# Mutating an antibody Fv against a Clostridia transposase

The target sequence, from a transposase of Clostridia: MRIWGKVIKNNKIIKDEVVISDGEGSYQDNLKLCIKELCYKLDISKPYWLPPNVKEYNRRRKTTFNENHFIDEIDFDKFIIEEISSEEN

The starting antibody Fv: VH: EVQLVESGGGLVQPGGSLRLSCAASGFTISRSVVSWVRQAPGKGLEWVSVIDRNGDIYYADSVKGRFTISRHNSKNTLYLQMNSLRAEDTAVYYCARRYEGLDVWGQGTTVTVSS VL: DIVMTQSPSFLSASVGDRVTITCRASQGFLPDSAWYQQKPGKAPKLLIYADDTLQSGVPSRFSGSGSGTEFTLTISSLQPEDFATYYCQQQVNMFIITFGQGTKLEIK

In silico complex, binder last:
């Protein structure tokens, strides 16, 4: 599993990371680990999933979080996650 | 230096009213998520109510319609107005700040509802 | 609504033992957990959040894990000061939380 995380401010990507989890757990277990690592590397709080995010991700393997998905105040506009295809040299 | 202090607990008759206060210091209550959590004697923890940074309010079903959470930003204080009190509302009432988990707790204030 | 089932309700163990407390959520998408210690007459104290992250000042003998909707708290070598009641916690949604019924840990 390869997940791309992007932090957006003023319609620009201000930071991004790609994380990989090939653990033995379920898809959801691996996704949870990827999001935790993304948030650690990007130095942001973990977003909370609302029902629209779950539906969007199950359909598109991509979802967008905004200030309404964070307990703490944020200094960016959006956090976008997307599962991407493996592309290795 | 981060601290929460509850007050306003006491003995009250069934059907009565009581107002609890939670004074915050070392952080700004209007920029935080602070909850009320209660614990009946010899029982576990029960979440009661929260007000979020945007002023949106949530209640446990057991208190909905009887309890009102509010805050006074200039006093840096959270309130819980409790009306139509019942014996099962007897508990220690805590306020607790949520960061990732509930990282800061007050000492609690005791509410006893008895004839 | 999410129901938290915590087990065991009561645990008696000796100093130096490894103990494990389990909590199960009835449902949830990517759920995670927090764990609290409460001593008699005191407010709860946060031990672990986000399944496995130790709160500052918590001894390293405490650890947590989560897989699916099952979460565990482990004390690797029980100390006399670990006599307490332990609660798991999960959010029902972003701001609404629920607690397990608690586990009373007694030291022999």
């Amino acid at each position: 599993m390869r997940i791309w995380g992007k932090v957006i401010k003023n319609n620009k990507i201000i930071k991004d990371e790609v994380v990989i989890s090939d653990g033995e757990g379920s898809y959801q277990d691996n996704l949870k680990l990827c999001i935790k690592e993304l948030c650690y590397k990007l130095d942001i709080s973990k977003p909370y999933w609302l029902p629209p995010n779950v539906k969007e991700y199950n359909r598109r393997r991509k979802t967008t979080f905004n200030e309404n998905h964070f307990i703490d105040e944020i200094d960016f506009d959006k956090f976008i996650i997307e599962e991407i295809s493996s592309e290795e040299n | 230096e981060v601290q929460l202090v509850e007050s306003g607990g006491g003995l009250v008759q069934p059907g009565g009213s009581l107002r609890l206060s939670c004074a915050a210091s070392g952080f700004t209550i209007s920029r935080s998520v602070v909850s009320w959590v209660r614990q009946a004697p010899g029982k576990g923890l029960e979440w009661v109510s929260v007000i979020d940074r945007n002023g949106d309010i949530y209640y446990a079903d057991s208190v909905k319609g009887r309890f009102t959470i509010s805050r006074h930003n200039s006093k840096n204080t959270l309130y819980l107005q409790m009306n139509s009190l019942r014996a099962e509302d007897t508990a220690v009432y805590y306020c607790a700040r949520r960061y990732e988990g509930l990282d800061v707790w007050g000492q609690g204030t005791t509410v006893t509802v008895s004839s | 609504d999410i129901v938290m089932t915590q087990s065991p309700s009561f645990l008696s163990a000796s100093v130096g033992d490894r103990v494990t407390i389990t909590c199960r959520a009835s449902q949830g998408f990517l759920p995670d957990s927090a764990w609290y210690q409460q001593k008699p007459g005191k407010a709860p104290k946060l031990l672990i959040y986000a399944d496995d992250t130790l709160q500052s000042g918590v001894p390293s003998r405490f650890s947590g894990s989560g897989s699916g909707t099952e979460f565990t708290l482990t004390i690797s070598s029980l100390q006399p000061e670990d006599f307490a009641t332990y609660y798991c916690q999960q959010q029902v949604n972003m701001f609404i939380i629920t607690f397990g019924q608690g586990t009373k840990l007694e030291i022999k």

The site combines helical target residues, including Gln28, Lys32 and Lys36, with loop residues, including Lys46, Tyr48, Trp49 and the stretch from Phe70 to Glu73. VL faces the lysines and the surface around Trp49, while VH meets the loop bearing Ile71, Asp72 and Glu73. Antibody residues are marked VH or VL and numbered sequentially along each chain.

All structures and effects described here come from computational prediction, and none is measured. Each trial makes one mutation in the parent, meaning the best design so far, and is judged against it.

## Trial 1: VH Arg98Lys

Is VH Arg98Lys a gain, a loss or neutral for predicted binding? A loss.

In the parent, this CDR-H3 arginine forms a hydrogen bond with target Tyr48. With lysine, the complex has no reliable predicted arrangement. Both residues are positive, so arginine's reach or its broad hydrogen-bonding group probably matters beyond charge alone.

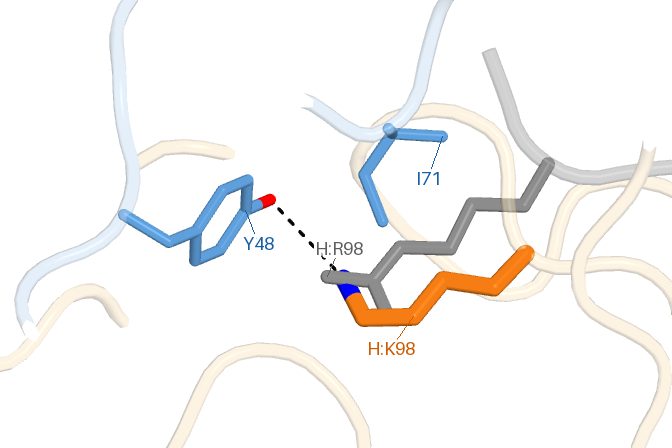
VH Arg98Lys, with the old side chain in gray, the new one in orange, and target Tyr48 and Ile71 in blue. In every panel, a dashed line is a polar contact in that particular model; the text follows the consensus of the predictions, so the two can differ.

## Trial 2: VL Asp32Asn

Does VL Asp32Asn undermine the parent's predicted binding? Yes, severely.

The CDR-L1 aspartate makes a salt bridge with target Lys46, whereas the variant cannot be placed on the target with confidence. Asparagine has nearly the same shape but no charge, which suggests that the negative charge is what counts.

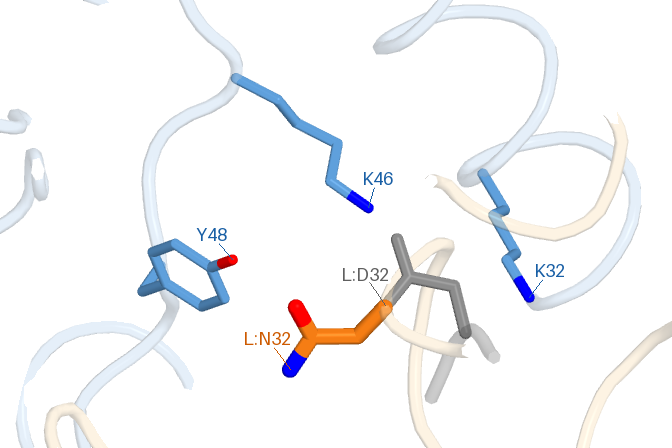
VL Asp32Asn laid onto the parent's pose, with target Lys32, Lys46 and Tyr48.

## Trial 3: VL Asn93Ser

Is VL Asn93Ser favourable or unfavourable for modelled binding? Favourable, and the variant becomes the parent.

The CDR-L3 asparagine has no consistent contact with the target, and serine only grazes target Tyr48. So faint a contact hardly explains the gain, though a smaller side chain may let the loop settle more easily.

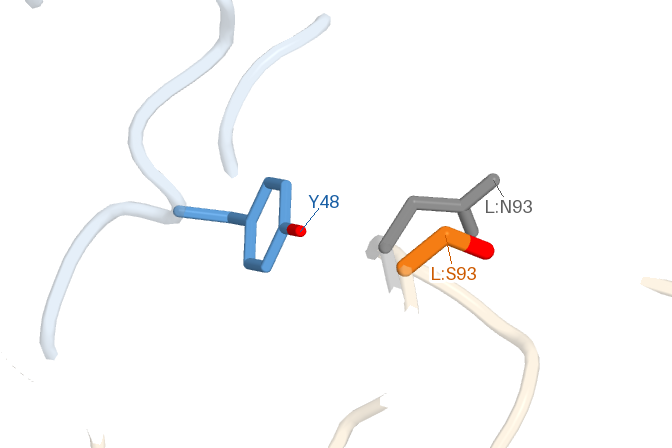
VL Asn93Ser beside target Tyr48.

## Trial 4: VH Arg53Phe

Is the VH Arg53Phe variant expected to hold onto the target as well as the parent does? No, it holds on less well.

This CDR-H2 arginine hydrogen-bonds to the backbone of target Phe70, Ile71 and Asp72, and lies against Asp72 and Glu73. Phenylalanine merely rests on target Ile71, and VL Met94 loses touch with target Asn68. The likely cost is the hydrogen bonding, since a phenyl ring has no donors to offer backbone carbonyls.

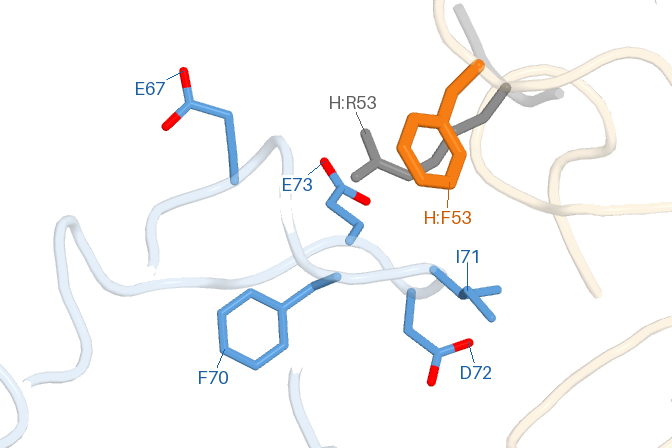
VH Arg53Phe with target Glu67 and Phe70 through Glu73.

## Trial 5: VL Met94Ile

Is the VL Met94Ile variant predicted to be a stronger binder? No, a weaker one.

From CDR-L3, methionine nestles among target Tyr48, Asn68, His69, Phe70 and Ile71. Isoleucine keeps the aromatic neighbours but misses Asn68 and Ile71, and the backbone hydrogen bond from VL Ala50 to target Lys36 also disappears. A flexible, unbranched chain seems to fit this patch better than a shorter, branched one.

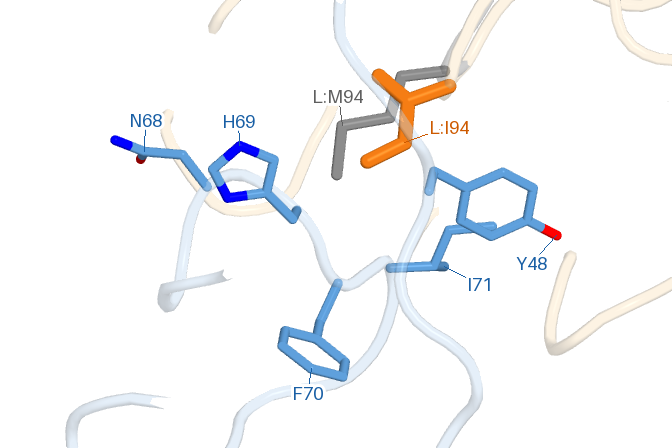
VL Met94Ile with target Tyr48 and Asn68 through Ile71.

## Trial 6: VL Ser93Trp

Does VL Ser93Trp come out better, worse or tied in predicted binding? Far worse, so serine stays.

Serine's light touch on target Tyr48 gives way to a complex too uncertain to read contacts from. Tryptophan may simply be too large, which would agree with the earlier gain from shrinking this residue.

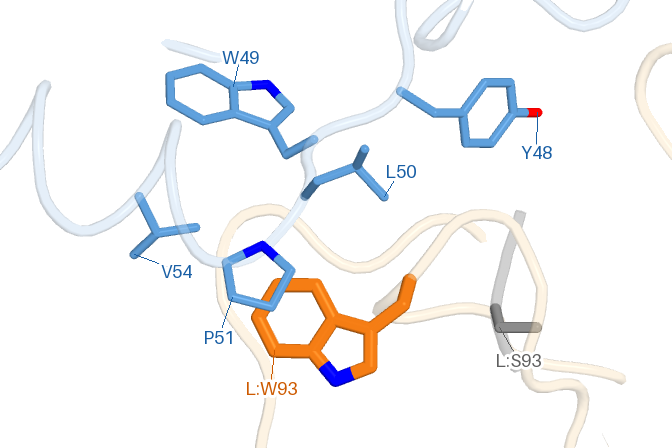
VL Ser93Trp with target Tyr48 through Pro51, and Val54.

## Trial 7: VL Pro31Gly

For computed binding, is VL Pro31Gly a gain, a loss or neutral? A large loss.

The backbone of this CDR-L1 proline accepts a hydrogen bond from target Lys32, and the glycine variant finds no dependable pose. Glycine has the same carbonyl, so a plausible cause is flexibility: proline restrains a loop, while glycine loosens it.

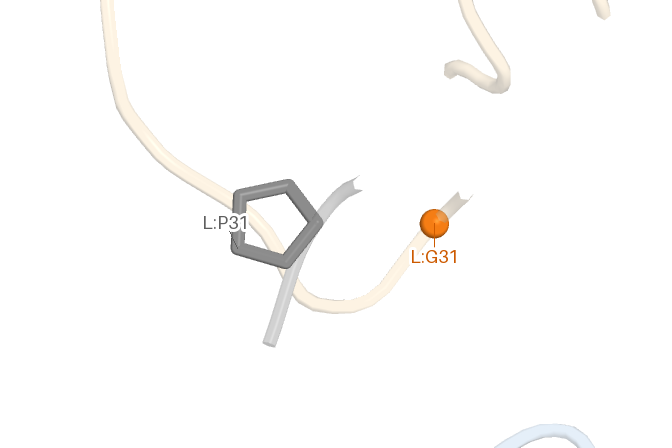
VL Pro31Gly, with no target residue near enough to be drawn.

## Trial 8: VL Leu30Tyr

Is VL Leu30Tyr predicted to undermine what the parent does well? Yes, by a wide margin.

Leucine in CDR-L1 sits against target Gln28, Leu31 and Trp49. With tyrosine, the antibody's placement becomes uncertain. This largely nonpolar spot probably suits a compact aliphatic group better than a long, rigid ring tipped with a hydroxyl.

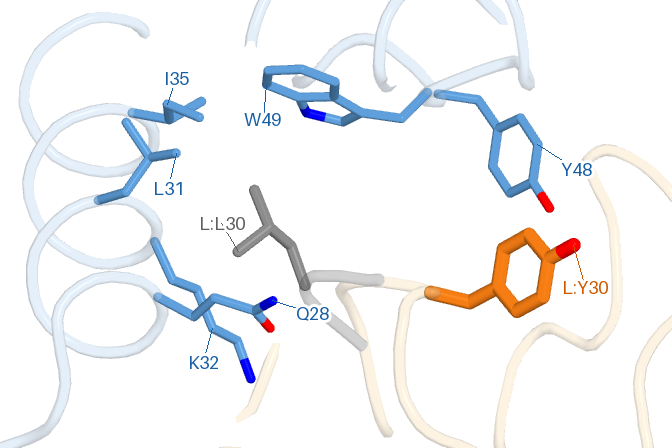
VL Leu30Tyr laid onto the parent's pose, with target residues including Gln28, Leu31 and Trp49.

## Trial 9: VL Pro31Ala

Is the predicted effect of VL Pro31Ala on binding favourable or unfavourable? Unfavourable.

Alanine preserves the backbone hydrogen bond to target Lys32. Elsewhere, VL Asp32 gains a salt bridge to that lysine, and VL Met94 loses contact with target Asn68. Keeping the hydrogen bond is evidently not enough. Alanine lies between proline and glycine in backbone freedom, and its milder penalty than glycine's supports a role for loop stiffness.

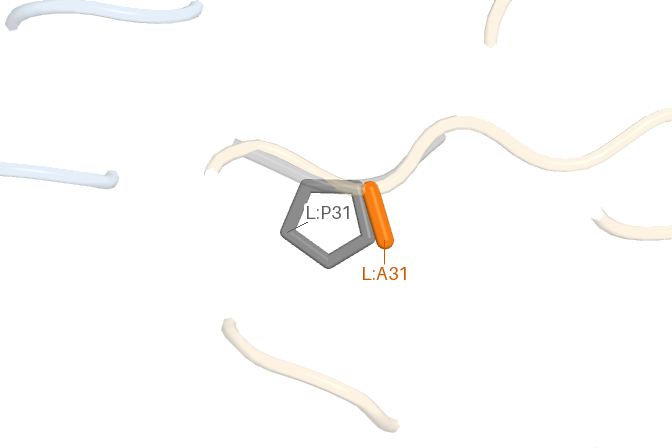
VL Pro31Ala, with no target residue within drawing range.

## Trial 10: VH Arg53Asn

With VH Arg53Asn, does the modelled antibody hold onto the target as well as before? No, far less well.

The parent's arginine bonds to the target backbone from Phe70 to Asp72, but no trustworthy arrangement emerges for the variant. Asparagine can donate hydrogen bonds, yet it is probably too short to reach, and it brings no positive charge to this acidic loop.

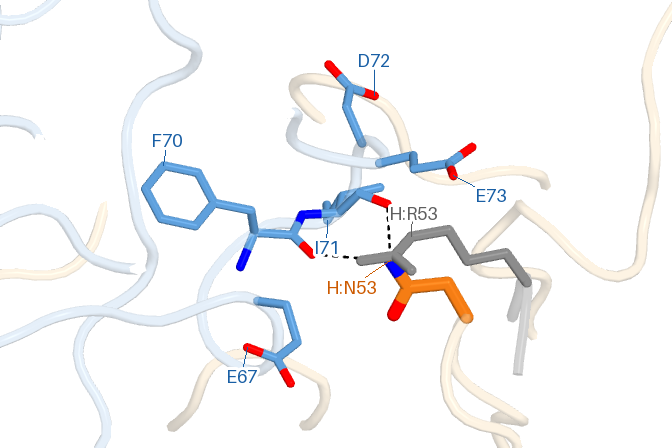
VH Arg53Asn with target Glu67 and Phe70 through Glu73.

## Trial 11: VH Tyr99Arg

Does VH Tyr99Arg make a stronger predicted binder? Yes, and the mutation is carried forward.

The CDR-H3 tyrosine only brushes target Ile71 and Asp72. Arginine lies against Asp72 and forms a salt bridge with it. The gain plausibly comes from turning a marginal contact into a pairing of opposite charges.

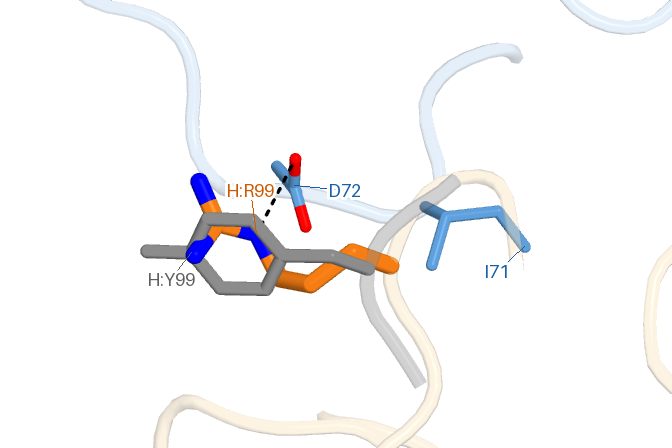
VH Tyr99Arg beside target Ile71 and Asp72.

## Trial 12: VH Arg53Leu

Better, worse or a tie: how does VH Arg53Leu compare with the parent in computed binding? Worse.

Leucine touches target Asp72 and Glu73 but cannot make arginine's hydrogen bonds to the target backbone. VH Arg99 also loses its close fit against target Asp72. As with phenylalanine, nonpolar contact appears to be a poor substitute for those bonds.

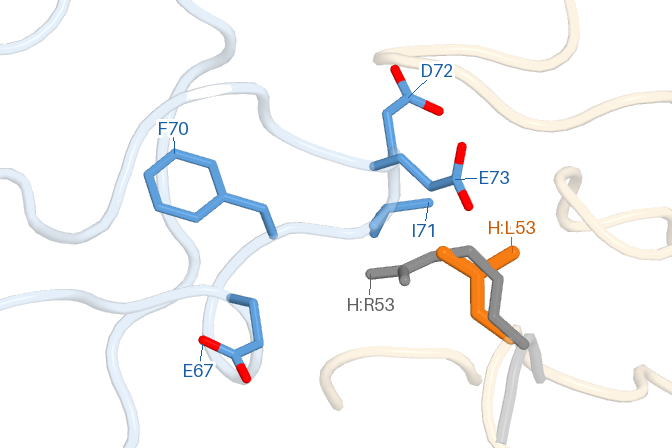
VH Arg53Leu with target Glu67 and Phe70 through Glu73.

## Trial 13: VL Phe29Ser

Does VL Phe29Ser bring a gain, a loss or no change in expected binding? A large loss.

This CDR-L1 phenylalanine rests against target Gln28, Trp49 and Val54, while serine makes no lasting contact. Neighbouring VL Leu30 also comes away from target Gln28, Leu31 and Trp49. New contacts, VH Arg53 with target Asp72 and VL Pro31 with target Tyr48, do not compensate. The ring seems to anchor this part of the loop.

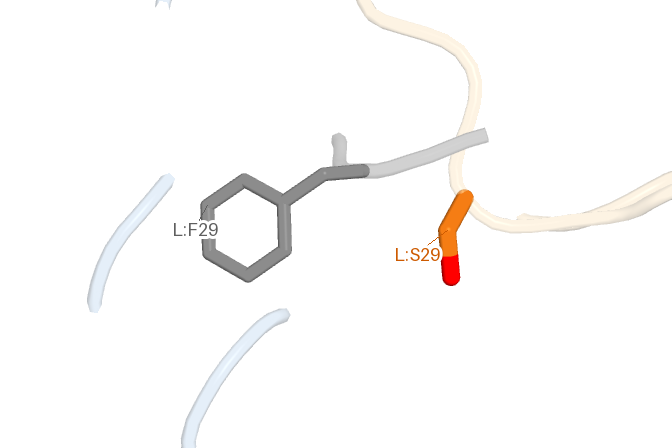
VL Phe29Ser with the parent laid onto the variant's pose, and no target residue close enough to be drawn.

## Trial 14: VL Ala50Tyr

Does VL Ala50Tyr undermine the parent's modelled grip on the target? No, it builds on it, and the variant becomes the parent.

The CDR-L2 alanine uses its own backbone to hydrogen-bond with target Lys36. Tyrosine instead lies along target Lys46 and bonds to that residue's backbone. This may explain the gain, as the ring can cover lysine's hydrocarbon stem while the hydroxyl finds a polar partner. VL Asp32 also adds a salt bridge to target Lys32. The design improves even though VH Glu100 now sits near the similarly charged target Asp72.

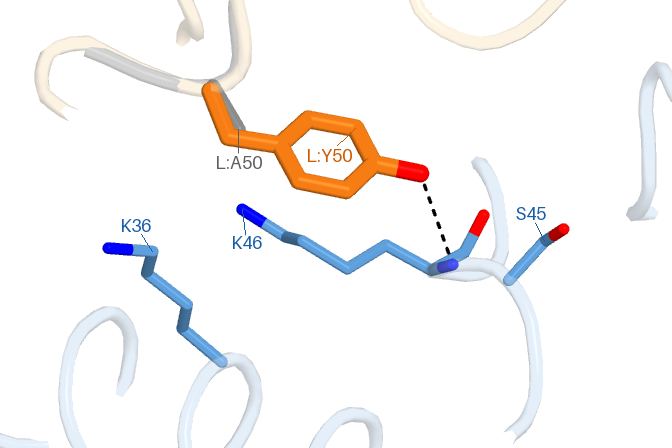
VL Ala50Tyr with target Lys36, Ser45 and Lys46.

## Trial 15: VL Phe29Ala

Is VL Phe29Ala favourable or unfavourable for predicted binding? Strongly unfavourable.

Alanine keeps none of the ring's contacts with target Gln28, Trp49 and Val54, and VL Leu30 parts from target Leu31. A new hydrogen bond from the VL Met94 backbone to target Tyr48 does not make up the difference. Since polar serine and nonpolar alanine both fare badly, the missing bulk of the ring is the likely cause.

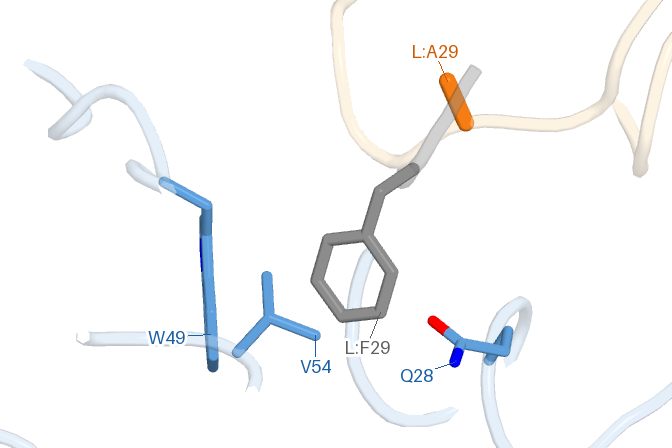
VL Phe29Ala with target Gln28, Trp49 and Val54.

## Trial 16: VL Met94Tyr

In modelled binding, is the VL Met94Tyr variant better, worse or tied? Much worse.

Tyrosine gives up methionine's contacts with target Tyr48 and Asn68 through Ile71, and leans on target Leu50 instead. VH Arg53 gains a hydrogen bond to the backbone of target Glu67, without offsetting the loss. Together with the isoleucine result, this suggests a patch suited to a slender, adaptable side chain.

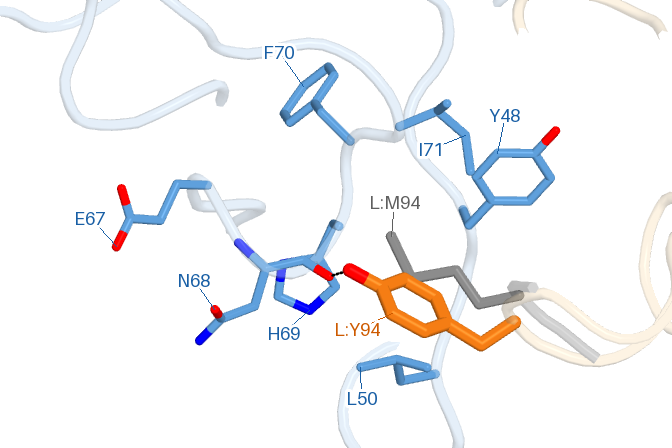
VL Met94Tyr with target Tyr48, Leu50 and Glu67 through Ile71.

## The resulting design

The best design is the one from trial 14, carrying VL Asn93Ser, VH Tyr99Arg and VL Ala50Tyr. Its predicted binding is far better than that of the starting Fv, and its interface is modelled with confidence.

Its sequence: VH: EVQLVESGGGLVQPGGSLRLSCAASGFTISRSVVSWVRQAPGKGLEWVSVIDRNGDIYYADSVKGRFTISRHNSKNTLYLQMNSLRAEDTAVYYCARRREGLDVWGQGTTVTVSS VL: DIVMTQSPSFLSASVGDRVTITCRASQGFLPDSAWYQQKPGKAPKLLIYYDDTLQSGVPSRFSGSGSGTEFTLTISSLQPEDFATYYCQQQVSMFIITFGQGTKLEIK

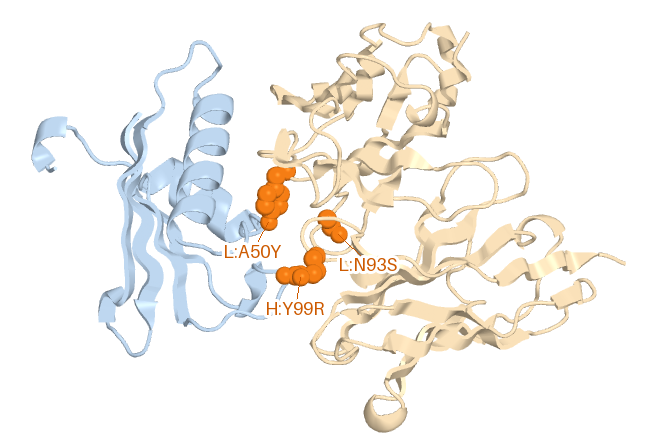
The whole final complex, with the target in pale blue, the antibody in pale orange and the side chains that differ from the start as orange spheres.

## What this target wants from a binder

At the target loop from Phe70 to Glu73, the predictions favour long, positive hydrogen-bond donors: VH Arg53 for the backbone and VH Arg99 for the charge of target Asp72. They also prefer VH Arg98 to lysine, although the reason is unsettled, because in the final design it touches target Ile71 and no longer bonds to Tyr48.

The nonpolar surfaces favour particular shapes. Aromatic VL Phe29 and aliphatic VL Leu30 cover the area around target Trp49, and flexible VL Met94 spans target Tyr48 and Asn68 through Ile71. Beside them, rigid VL Pro31 and small VL Ser93 do best among the residues tried, perhaps by shaping their loops.

At the target's lysines, the predictions favour a negative charge at VL Asp32, which pairs with Lys32 and Lys46, and a hydrogen-bonding aromatic residue at VL Tyr50. VL Asp51 and VL Asp52 also form salt bridges, with target Lys32 and Lys36 respectively, but no trial tests them.

The changes to avoid, on these predictions, are neutralising VL Asp32, shrinking VL Phe29, loosening VL Pro31, replacing VH Arg53 with a neutral residue, branching VL Met94, and putting large rings at VL positions 30, 93 or 94. The predicted gains all come at positions where the original side chain makes little or no contact with the target.